Student: An aspartate sits among leucines on a helix of this target, a replication initiator A N-terminal domain-containing protein from Bacillota.

The target sequence is: MDERFSKLSVEAKLLYGLMLDRMGLSRTNGLIDSLNRVYIYFTLDEVMECFHCAREKANKLIAELDARGIGLIETKRQRMGKPNIIYVKDFSSCG

The starting nanobody is: DVQLVESGGGLVQPGGSLRLSCAASESIFNTYFLAWYRQGPGEQRELVAVIFRRGFIFYADSVKGRFTISRDNAKNMVYLLMSNLRPEDTAVYYCNRSENAPWGQGTQVTVSS

Folding the sequences together gives this model.
Amino acid sequence: MDERFSKLSVEAKLLYGLMLDRMGLSRTNGLIDSLNRVYIYFTLDEVMECFHCAREKANKLIAELDARGIGLIETKRQRMGKPNIIYVKDFSSCG
Amino acid sequence: DVQLVESGGGLVQPGGSLRLSCAASESIFNTYFLAWYRQGPGEQRELVAVIFRRGFIFYADSVKGRFTISRDNAKNMVYLLMSNLRPEDTAVYYCNRSENAPWGQGTQVTVSS
């Protein structure tokens, strides 16, 4: 996670950390899918609010973290009217 | 306009310690995270340490093991305890909730004999 992680923008590193921080809340609230994986909710609007940025910048931060970039998160779209969910890969879970 | 106030900087010898303070308004203190950044002479601003609302903490590799970030919820304060300071730690230190939010004046830390 070393070198590729160091190439993330500062804001992308912070977004990843915030998502990891939110996983604690999801575990407490039982946000677990049918495959026993913990997930979080994190909207694009929340990214914009957190980083005081426009939608285009918020999308770029997500892209740094998902399969378009380092691959530390996976966004799963839900049916219309339901918020997207995010699975966060915790690289510290290997240790 | 500025709702974060950094303090605690000063002149210190190599190997010394300082504790920086960040006083935040209640609304800013209860935001997603608060972070310490620093900018040395002629350098870009860099992230030093982050404390998230639920207690997760992140440190830059250059300061791991030497710096400790903490928060005091009763006083709406975030601290950076810097130990074993080196000349390369010389910088203006800033506390902020995001890179795009308004920056405070910072607090100067100078590590020199």

How do they meet?

Tutor: Every structure and outcome here is computed rather than measured. Numbering runs sequentially along each chain, with no antibody scheme. That aspartate, Asp21, hydrogen-bonds to the backbone of the binder's CDR2 loop. CDR1 lies against target Leu14, Leu18 and Glu49 to Phe51, while CDR3 reaches target Glu11, Phe51 and His52.

Student: With binder phenylalanine 58 to valine, is the nanobody predicted to hold on as well as before?

Tutor: No, far less well. Phe58, in CDR2, rests against target Phe5, and with valine no reliable complex emerges. The short, branched side chain may lack the reach needed here. The starting design remains the incumbent, our best so far.

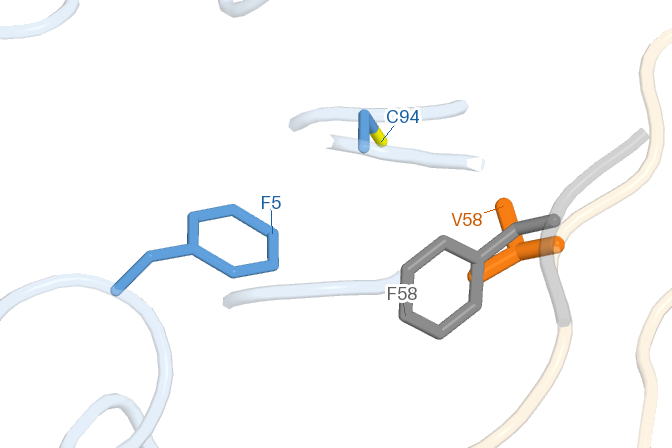
Phenylalanine 58 to valine near target Phe5 and Cys94, with the old side chain gray, the new one orange and target residues blue. Each close-up shows one of several predicted models, with close polar atoms joined by dashes; only those that persist from model to model count as bonds in the text.

Student: If arginine 54 to tyrosine were the only difference, would predicted binding remain the same?

Tutor: No, it would increase, and this variant becomes the incumbent. Either residue lies against target Asp21 and Leu25 and bonds to Asp21 through its backbone. The contacts don't explain the gain, though an aromatic ring may suit the leucine better than a charged group does.

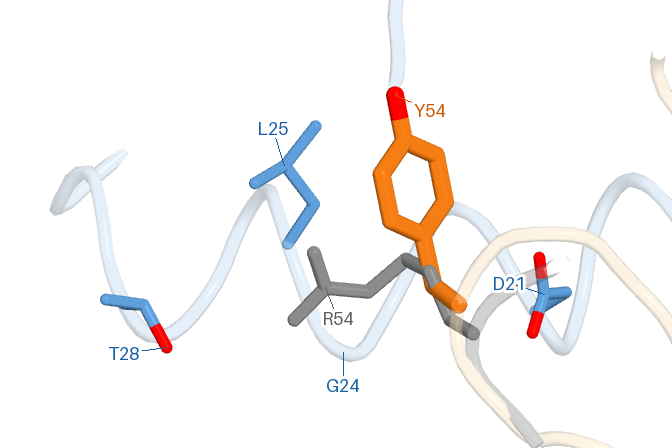
Arginine 54 to tyrosine, with target Asp21, Gly24, Leu25 and Thr28.

Student: Rank valine 50 to isoleucine, arginine 97 to glycine and glutamate 99 to aspartate, together, against the incumbent.

Tutor: The incumbent is predicted to bind more strongly, and stays. Ile50 only grazes target Leu14, where valine packs properly. Gly97 gives up a faint contact with target His52, which Asp99 now brushes, away from the like charge of target Glu11. Despite gains elsewhere, including binder Tyr54 against target Arg22, other binder residues lose packing on target Leu14 and Phe51, which may explain the decline.

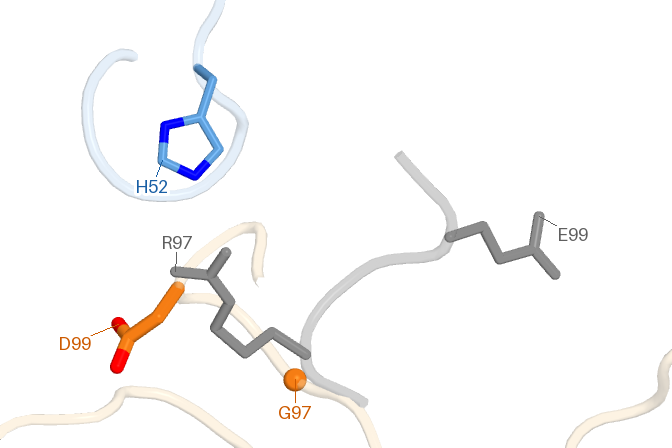
Glutamate 99 to aspartate and arginine 97 to glycine near target His52, with the old binder laid onto the new pose.

Student: Valine 50 to methionine, phenylalanine 56 to tyrosine and serine 98 to asparagine leave predicted binding about equal. True or false?

Tutor: False; it is far worse. In the incumbent, Val50 meets target Leu14, Phe56 covers target Gly17, Leu20 and Asp21, and Ser98 bonds to target His52. The variant cannot be placed with confidence. Each replacement is larger, so crowding is plausible, but no single edit can be blamed.

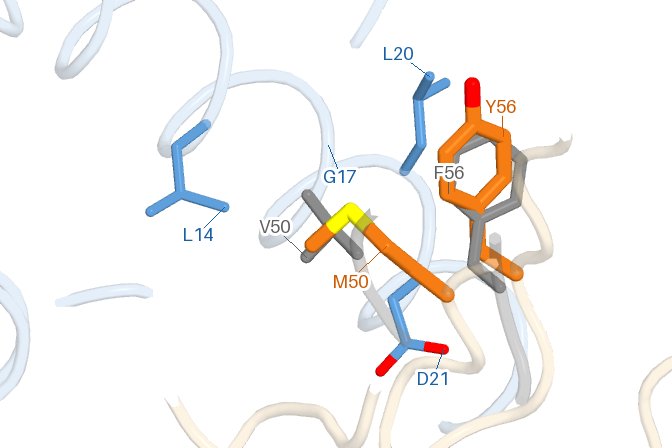
Phenylalanine 56 to tyrosine and valine 50 to methionine, with target Leu14, Gly17, Leu20 and Asp21.

Student: Would ordering glycine 55 to arginine, serine 98 to aspartate and alanine 101 to leucine give me a better binder?

Tutor: No, the prediction is a worse one. Arg55 keeps the backbone bond to target Asp21, Asp98 keeps serine's contacts, and Leu101 leans more fully on target His52, which also gains a bond from binder Arg97. However, binder Tyr32 stops packing against target Glu49, and binder Asn100 loses its hydrogen bond to target Glu11. Those losses may outweigh the gains.

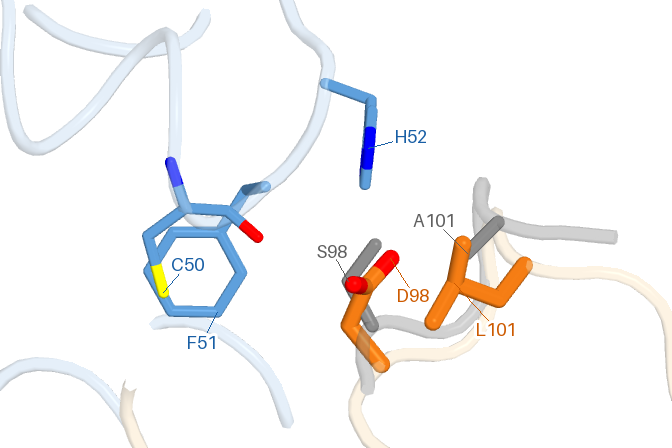
Serine 98 to aspartate and alanine 101 to leucine, with target Cys50, Phe51 and His52.

Student: Is binding expected to improve with phenylalanine 33 to tryptophan?

Tutor: No, to worsen. Phe33, in CDR1, nestles among target Leu14, Cys50 and Phe51. Tryptophan keeps these and adds target Leu18, but binder Ser98 comes away from Phe51. The bigger ring may disturb the neighbouring fit.

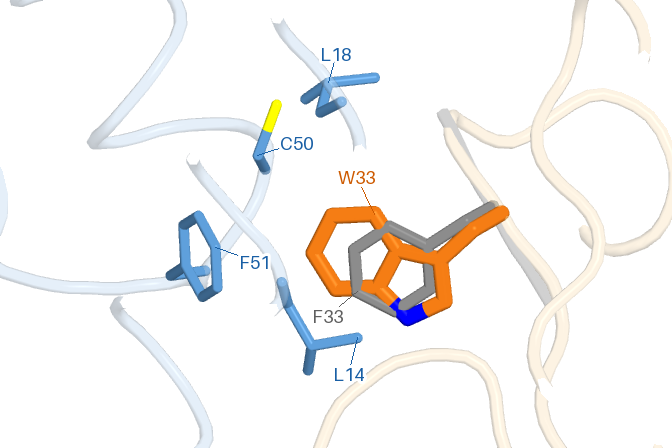
Phenylalanine 33 to tryptophan, with target Leu14, Leu18, Cys50 and Phe51.

Student: Does the phenylalanine 52 to leucine variant still hold on as well?

Tutor: No, its predicted hold is far weaker. Binder Phe52 lies across target Gly17, Leu18 and Asp21, whereas leucine yields no convincing arrangement. Glycine leaves a shallow patch on a helix, which a flat ring probably covers better than a branched chain.

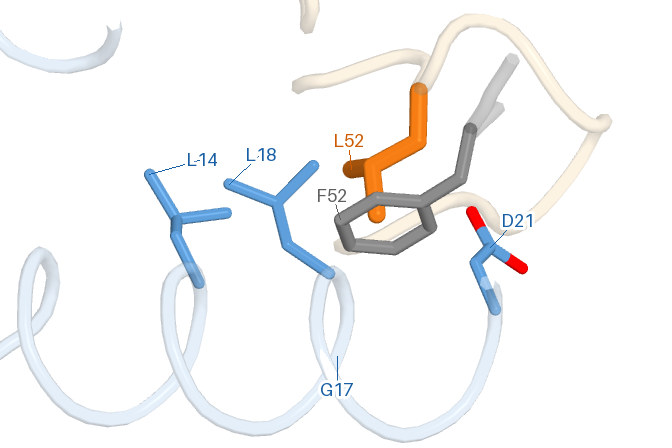
Phenylalanine 52 to leucine, with target Leu14, Gly17, Leu18 and Asp21.

Student: If serine 98 to threonine were the only difference, would binding remain the same?

Tutor: Yes, it is predicted to stay about the same, so serine is retained. Threonine still touches target Phe51 but loses the hydrogen bond to target His52, while binder Arg53 gains a backbone bond to target Asp21. These changes may offset each other.

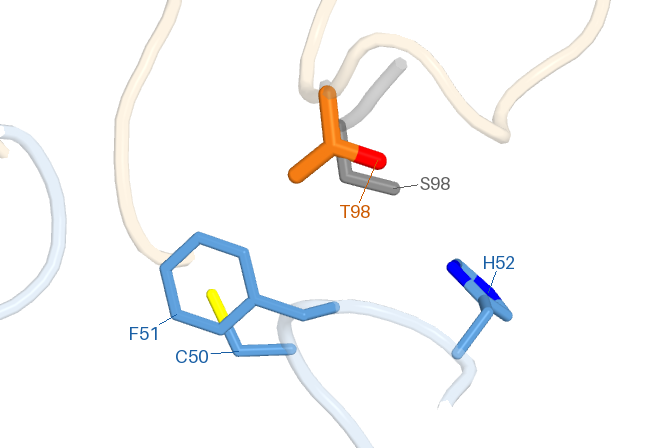
Serine 98 to threonine, with target Cys50, Phe51 and His52.

Student: Which ranks higher, the incumbent or a variant with tyrosine 54 to aspartate, phenylalanine 56 to methionine and arginine 97 to tyrosine?

Tutor: The incumbent, by a large predicted margin. The variant has no dependable placement. It removes rings that meet target Leu25 and Leu20 and puts a negative charge near target Asp21, either of which could hurt. Binder Arg97 only skims target His52 beforehand, but this trial cannot separate the edits.

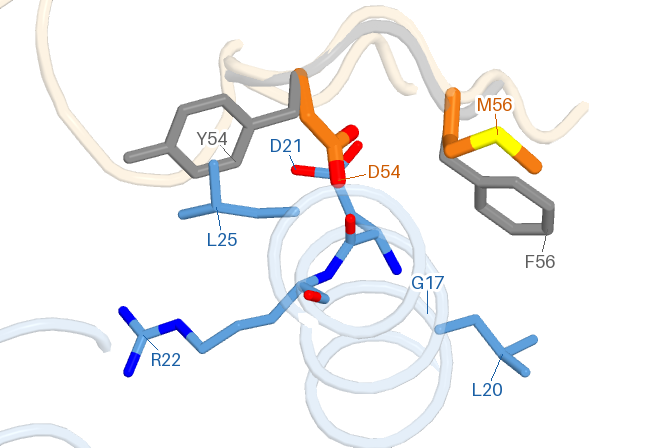
Phenylalanine 56 to methionine and tyrosine 54 to aspartate, laid onto the earlier pose near target Leu20, Asp21 and Leu25.

Student: True or false: the phenylalanine 52 to lysine variant and the incumbent bind about equally?

Tutor: False; modelled binding is far worse, with no trustworthy complex. A flexible, charged chain seems a poor substitute for the ring over target Gly17 and Leu18, even with acidic Asp21 nearby.

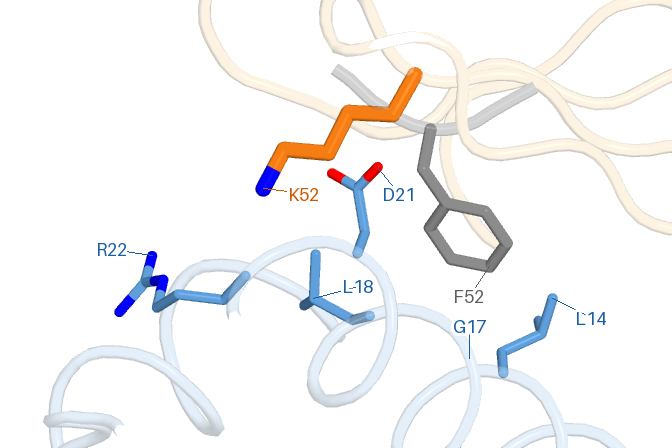
Phenylalanine 52 to lysine, laid onto the earlier pose near target Gly17, Leu18 and Asp21.

Student: Would ordering arginine 53 to proline get me a better binder?

Tutor: No, a far worse one is expected. Arg53 only brushes target Asp21, and proline similarly brushes Asp21 and Leu18. Elsewhere, binder Tyr32 leaves target Leu18, binder Phe33 leaves target Cys50, and binder Ser98 loses its bond to target His52. Proline restricts the backbone and lacks an amide hydrogen, so it may reshape CDR2 and shift the whole binder.

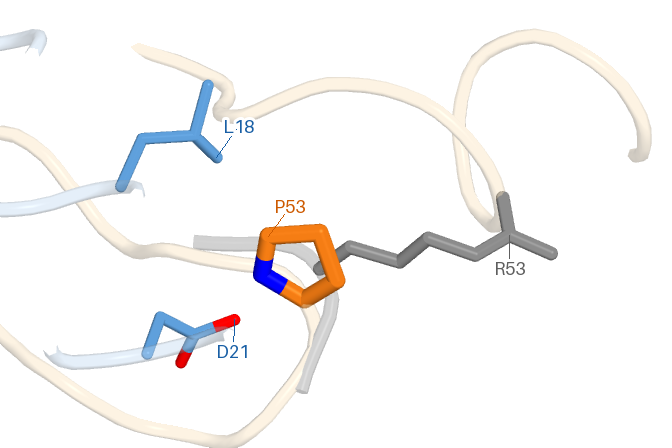
Arginine 53 to proline, with target Leu18 and Asp21.

Student: Does the nanobody bind better with valine 50 to isoleucine alone?

Tutor: No, far worse in the prediction. Valine sits against target Leu14, and isoleucine leaves the binding arrangement uncertain, suggesting little spare room. The contacts don't explain why the earlier combination containing this edit suffers less.

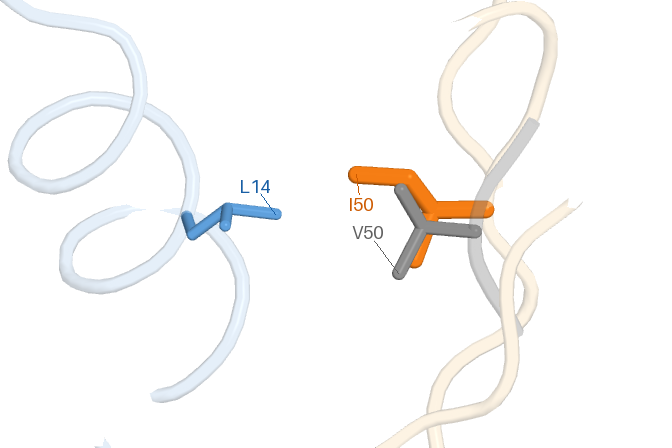
Valine 50 to isoleucine, with target Leu14.

Student: With phenylalanine 52 to glutamine, glycine 55 to aspartate and phenylalanine 56 to leucine, does it hold on as well?

Tutor: No, the computed hold is far weaker, and no credible fit emerges. The rings around target Gly17 disappear, and an acid arrives where the binder's backbone bonds to target Asp21. Lost packing and repulsion could both contribute.

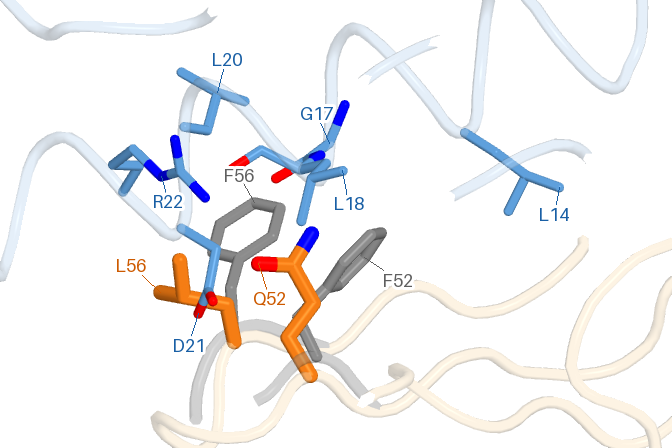
Phenylalanine 52 to glutamine and phenylalanine 56 to leucine, laid onto the earlier pose near target Gly17, Leu18, Leu20 and Asp21.

Student: If phenylalanine 56 to arginine, serine 98 to aspartate and alanine 101 to serine were the only differences, would binding remain the same?

Tutor: No, it is predicted to increase, and all three join Tyr54 in the incumbent. Arg56 gives up target Gly17 but keeps Leu20 and Asp21, including the backbone bond. Binder Arg53 gains its own backbone bond to Asp21, while Asp98 and Ser101 keep their predecessors' contacts. Positive charge near Asp21 may help, but no edit is isolated, and Asp98 also appears in an earlier losing trial.

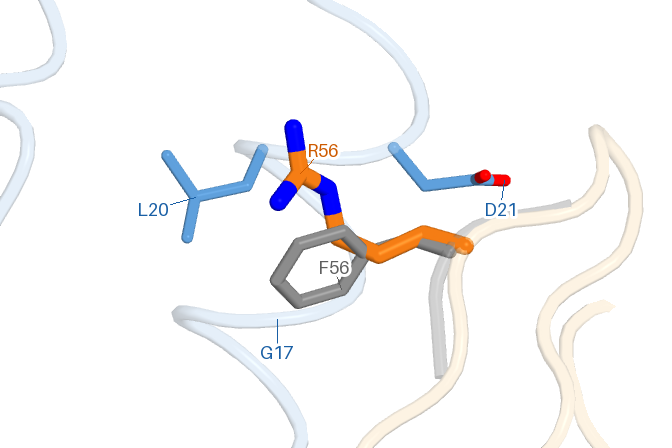
Phenylalanine 56 to arginine, with target Gly17, Leu20 and Asp21.

Student: Rank phenylalanine 33 to isoleucine, arginine 56 to lysine and glutamate 99 to arginine, together, against this incumbent.

Tutor: The incumbent is predicted to bind far more strongly; the variant's position is unresolved. It loses the ring against target Leu14 and Phe51 and alters the side chain over target Leu20 and Asp21. Reversing binder Glu99's charge near target Glu11 looks attractive, but Glu99 also rests on target Val10, and any benefit is hidden in this combination.

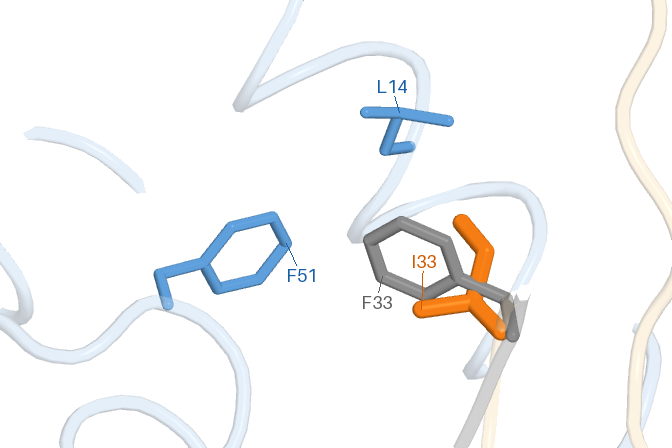
Phenylalanine 33 to isoleucine, laid onto the earlier pose near target Leu14 and Phe51.

Student: Arginine 53 to alanine leaves binding about equal. True or false?

Tutor: False; predicted binding is worse. Alanine keeps the backbone bond to target Asp21, so the contacts offer no explanation. Arginine may support the loop or attract the target's acidic residues from a distance.

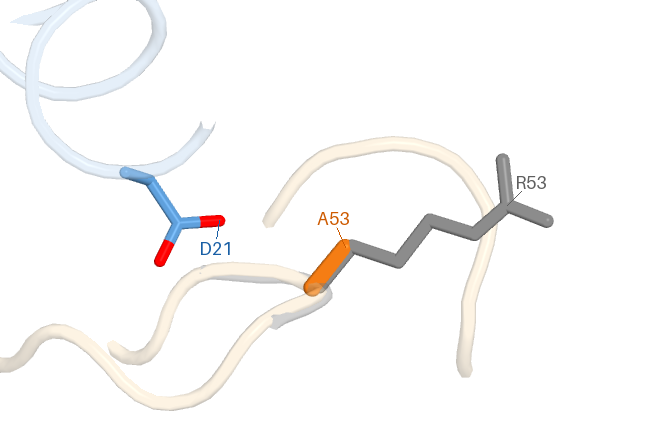
Arginine 53 to alanine, with target Asp21.

Student: Would ordering phenylalanine 52 to leucine on the present incumbent give me a better binder?

Tutor: No, again the prediction is far worse, with no reliable complex. The ring over target Gly17, Leu18 and Asp21 appears to matter in both backgrounds.

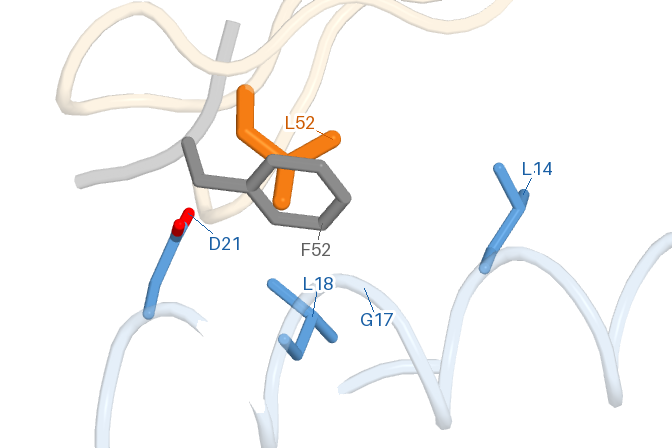
Phenylalanine 52 to leucine, with target Leu14, Gly17, Leu18 and Asp21.

Student: Does it bind better with phenylalanine 58 to methionine?

Tutor: Yes, it is predicted to, and Met58 enters the incumbent. Phe58 by now lies against target Gly17 and Leu20, whereas methionine meets target Lys13. Its long, flexible chain may fit along lysine's hydrocarbon stem. Valine's poor showing here is consistent with a need for reach, although that trial uses the starting design.

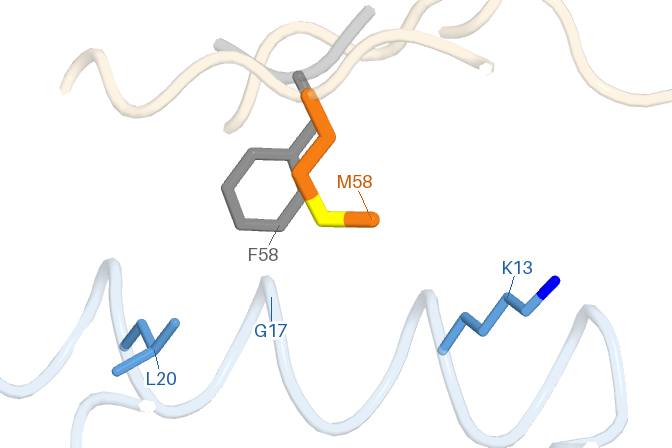
Phenylalanine 58 to methionine, with target Lys13, Gly17 and Leu20.

Student: Does the threonine 31 to isoleucine variant hold on as well as before?

Tutor: Yes, about as well by prediction, so threonine stays. Neither residue at this CDR1 position makes lasting contact with the target, which probably explains the indifference.

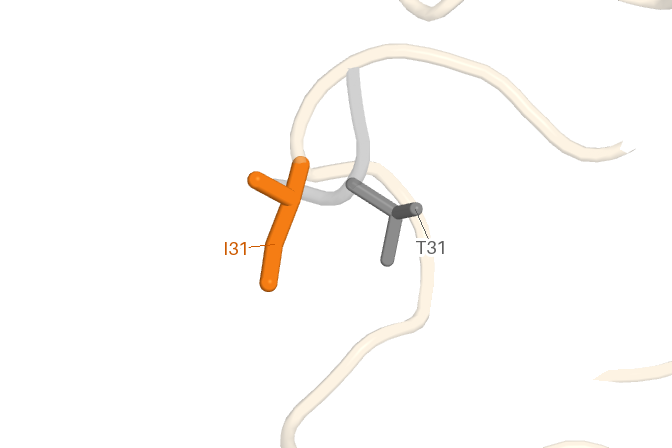
Threonine 31 to isoleucine, with no target residue close enough to draw.

Student: Which design is best overall?

Tutor: The one carrying arginine 54 to tyrosine, phenylalanine 56 to arginine, phenylalanine 58 to methionine, serine 98 to aspartate and alanine 101 to serine. It is predicted to bind far better than the start, with moderate confidence in the modelled interface.

Its sequence is: DVQLVESGGGLVQPGGSLRLSCAASESIFNTYFLAWYRQGPGEQRELVAVIFRYGRIMYADSVKGRFTISRDNAKNMVYLLMSNLRPEDTAVYYCNRDENSPWGQGTQVTVSS

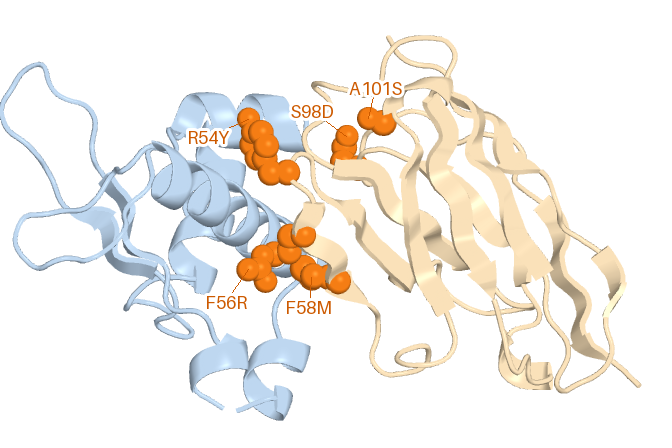
The final complex, with the target pale blue, the binder pale orange and side chains that differ from the start as orange spheres.

Student: What does this target want from a binder?

Tutor: The predictions favor a CDR2 whose backbone, from positions 53 to 56, hydrogen-bonds to target Asp21. Around it, they favor binder Phe52 over target Gly17 and Leu18, arginine at 53, tyrosine at 54 against target Leu25, and flexible methionine at 58 beside target Lys13. Binder Arg56, Asp98 and Ser101 are supported only as a set.

The hydrophobic patch around target Leu14 and Phe51 seems to need closely matched sizes, with phenylalanine at binder position 33 and small valine at 50. Binder Tyr32 and Asn100 add hydrogen bonds to target Glu49 and Glu11, though no trial edits them. The predictions argue against extra bulk at binder positions 33 and 50, losing the ring at 52, proline or alanine at 53, and short, branched valine at 58.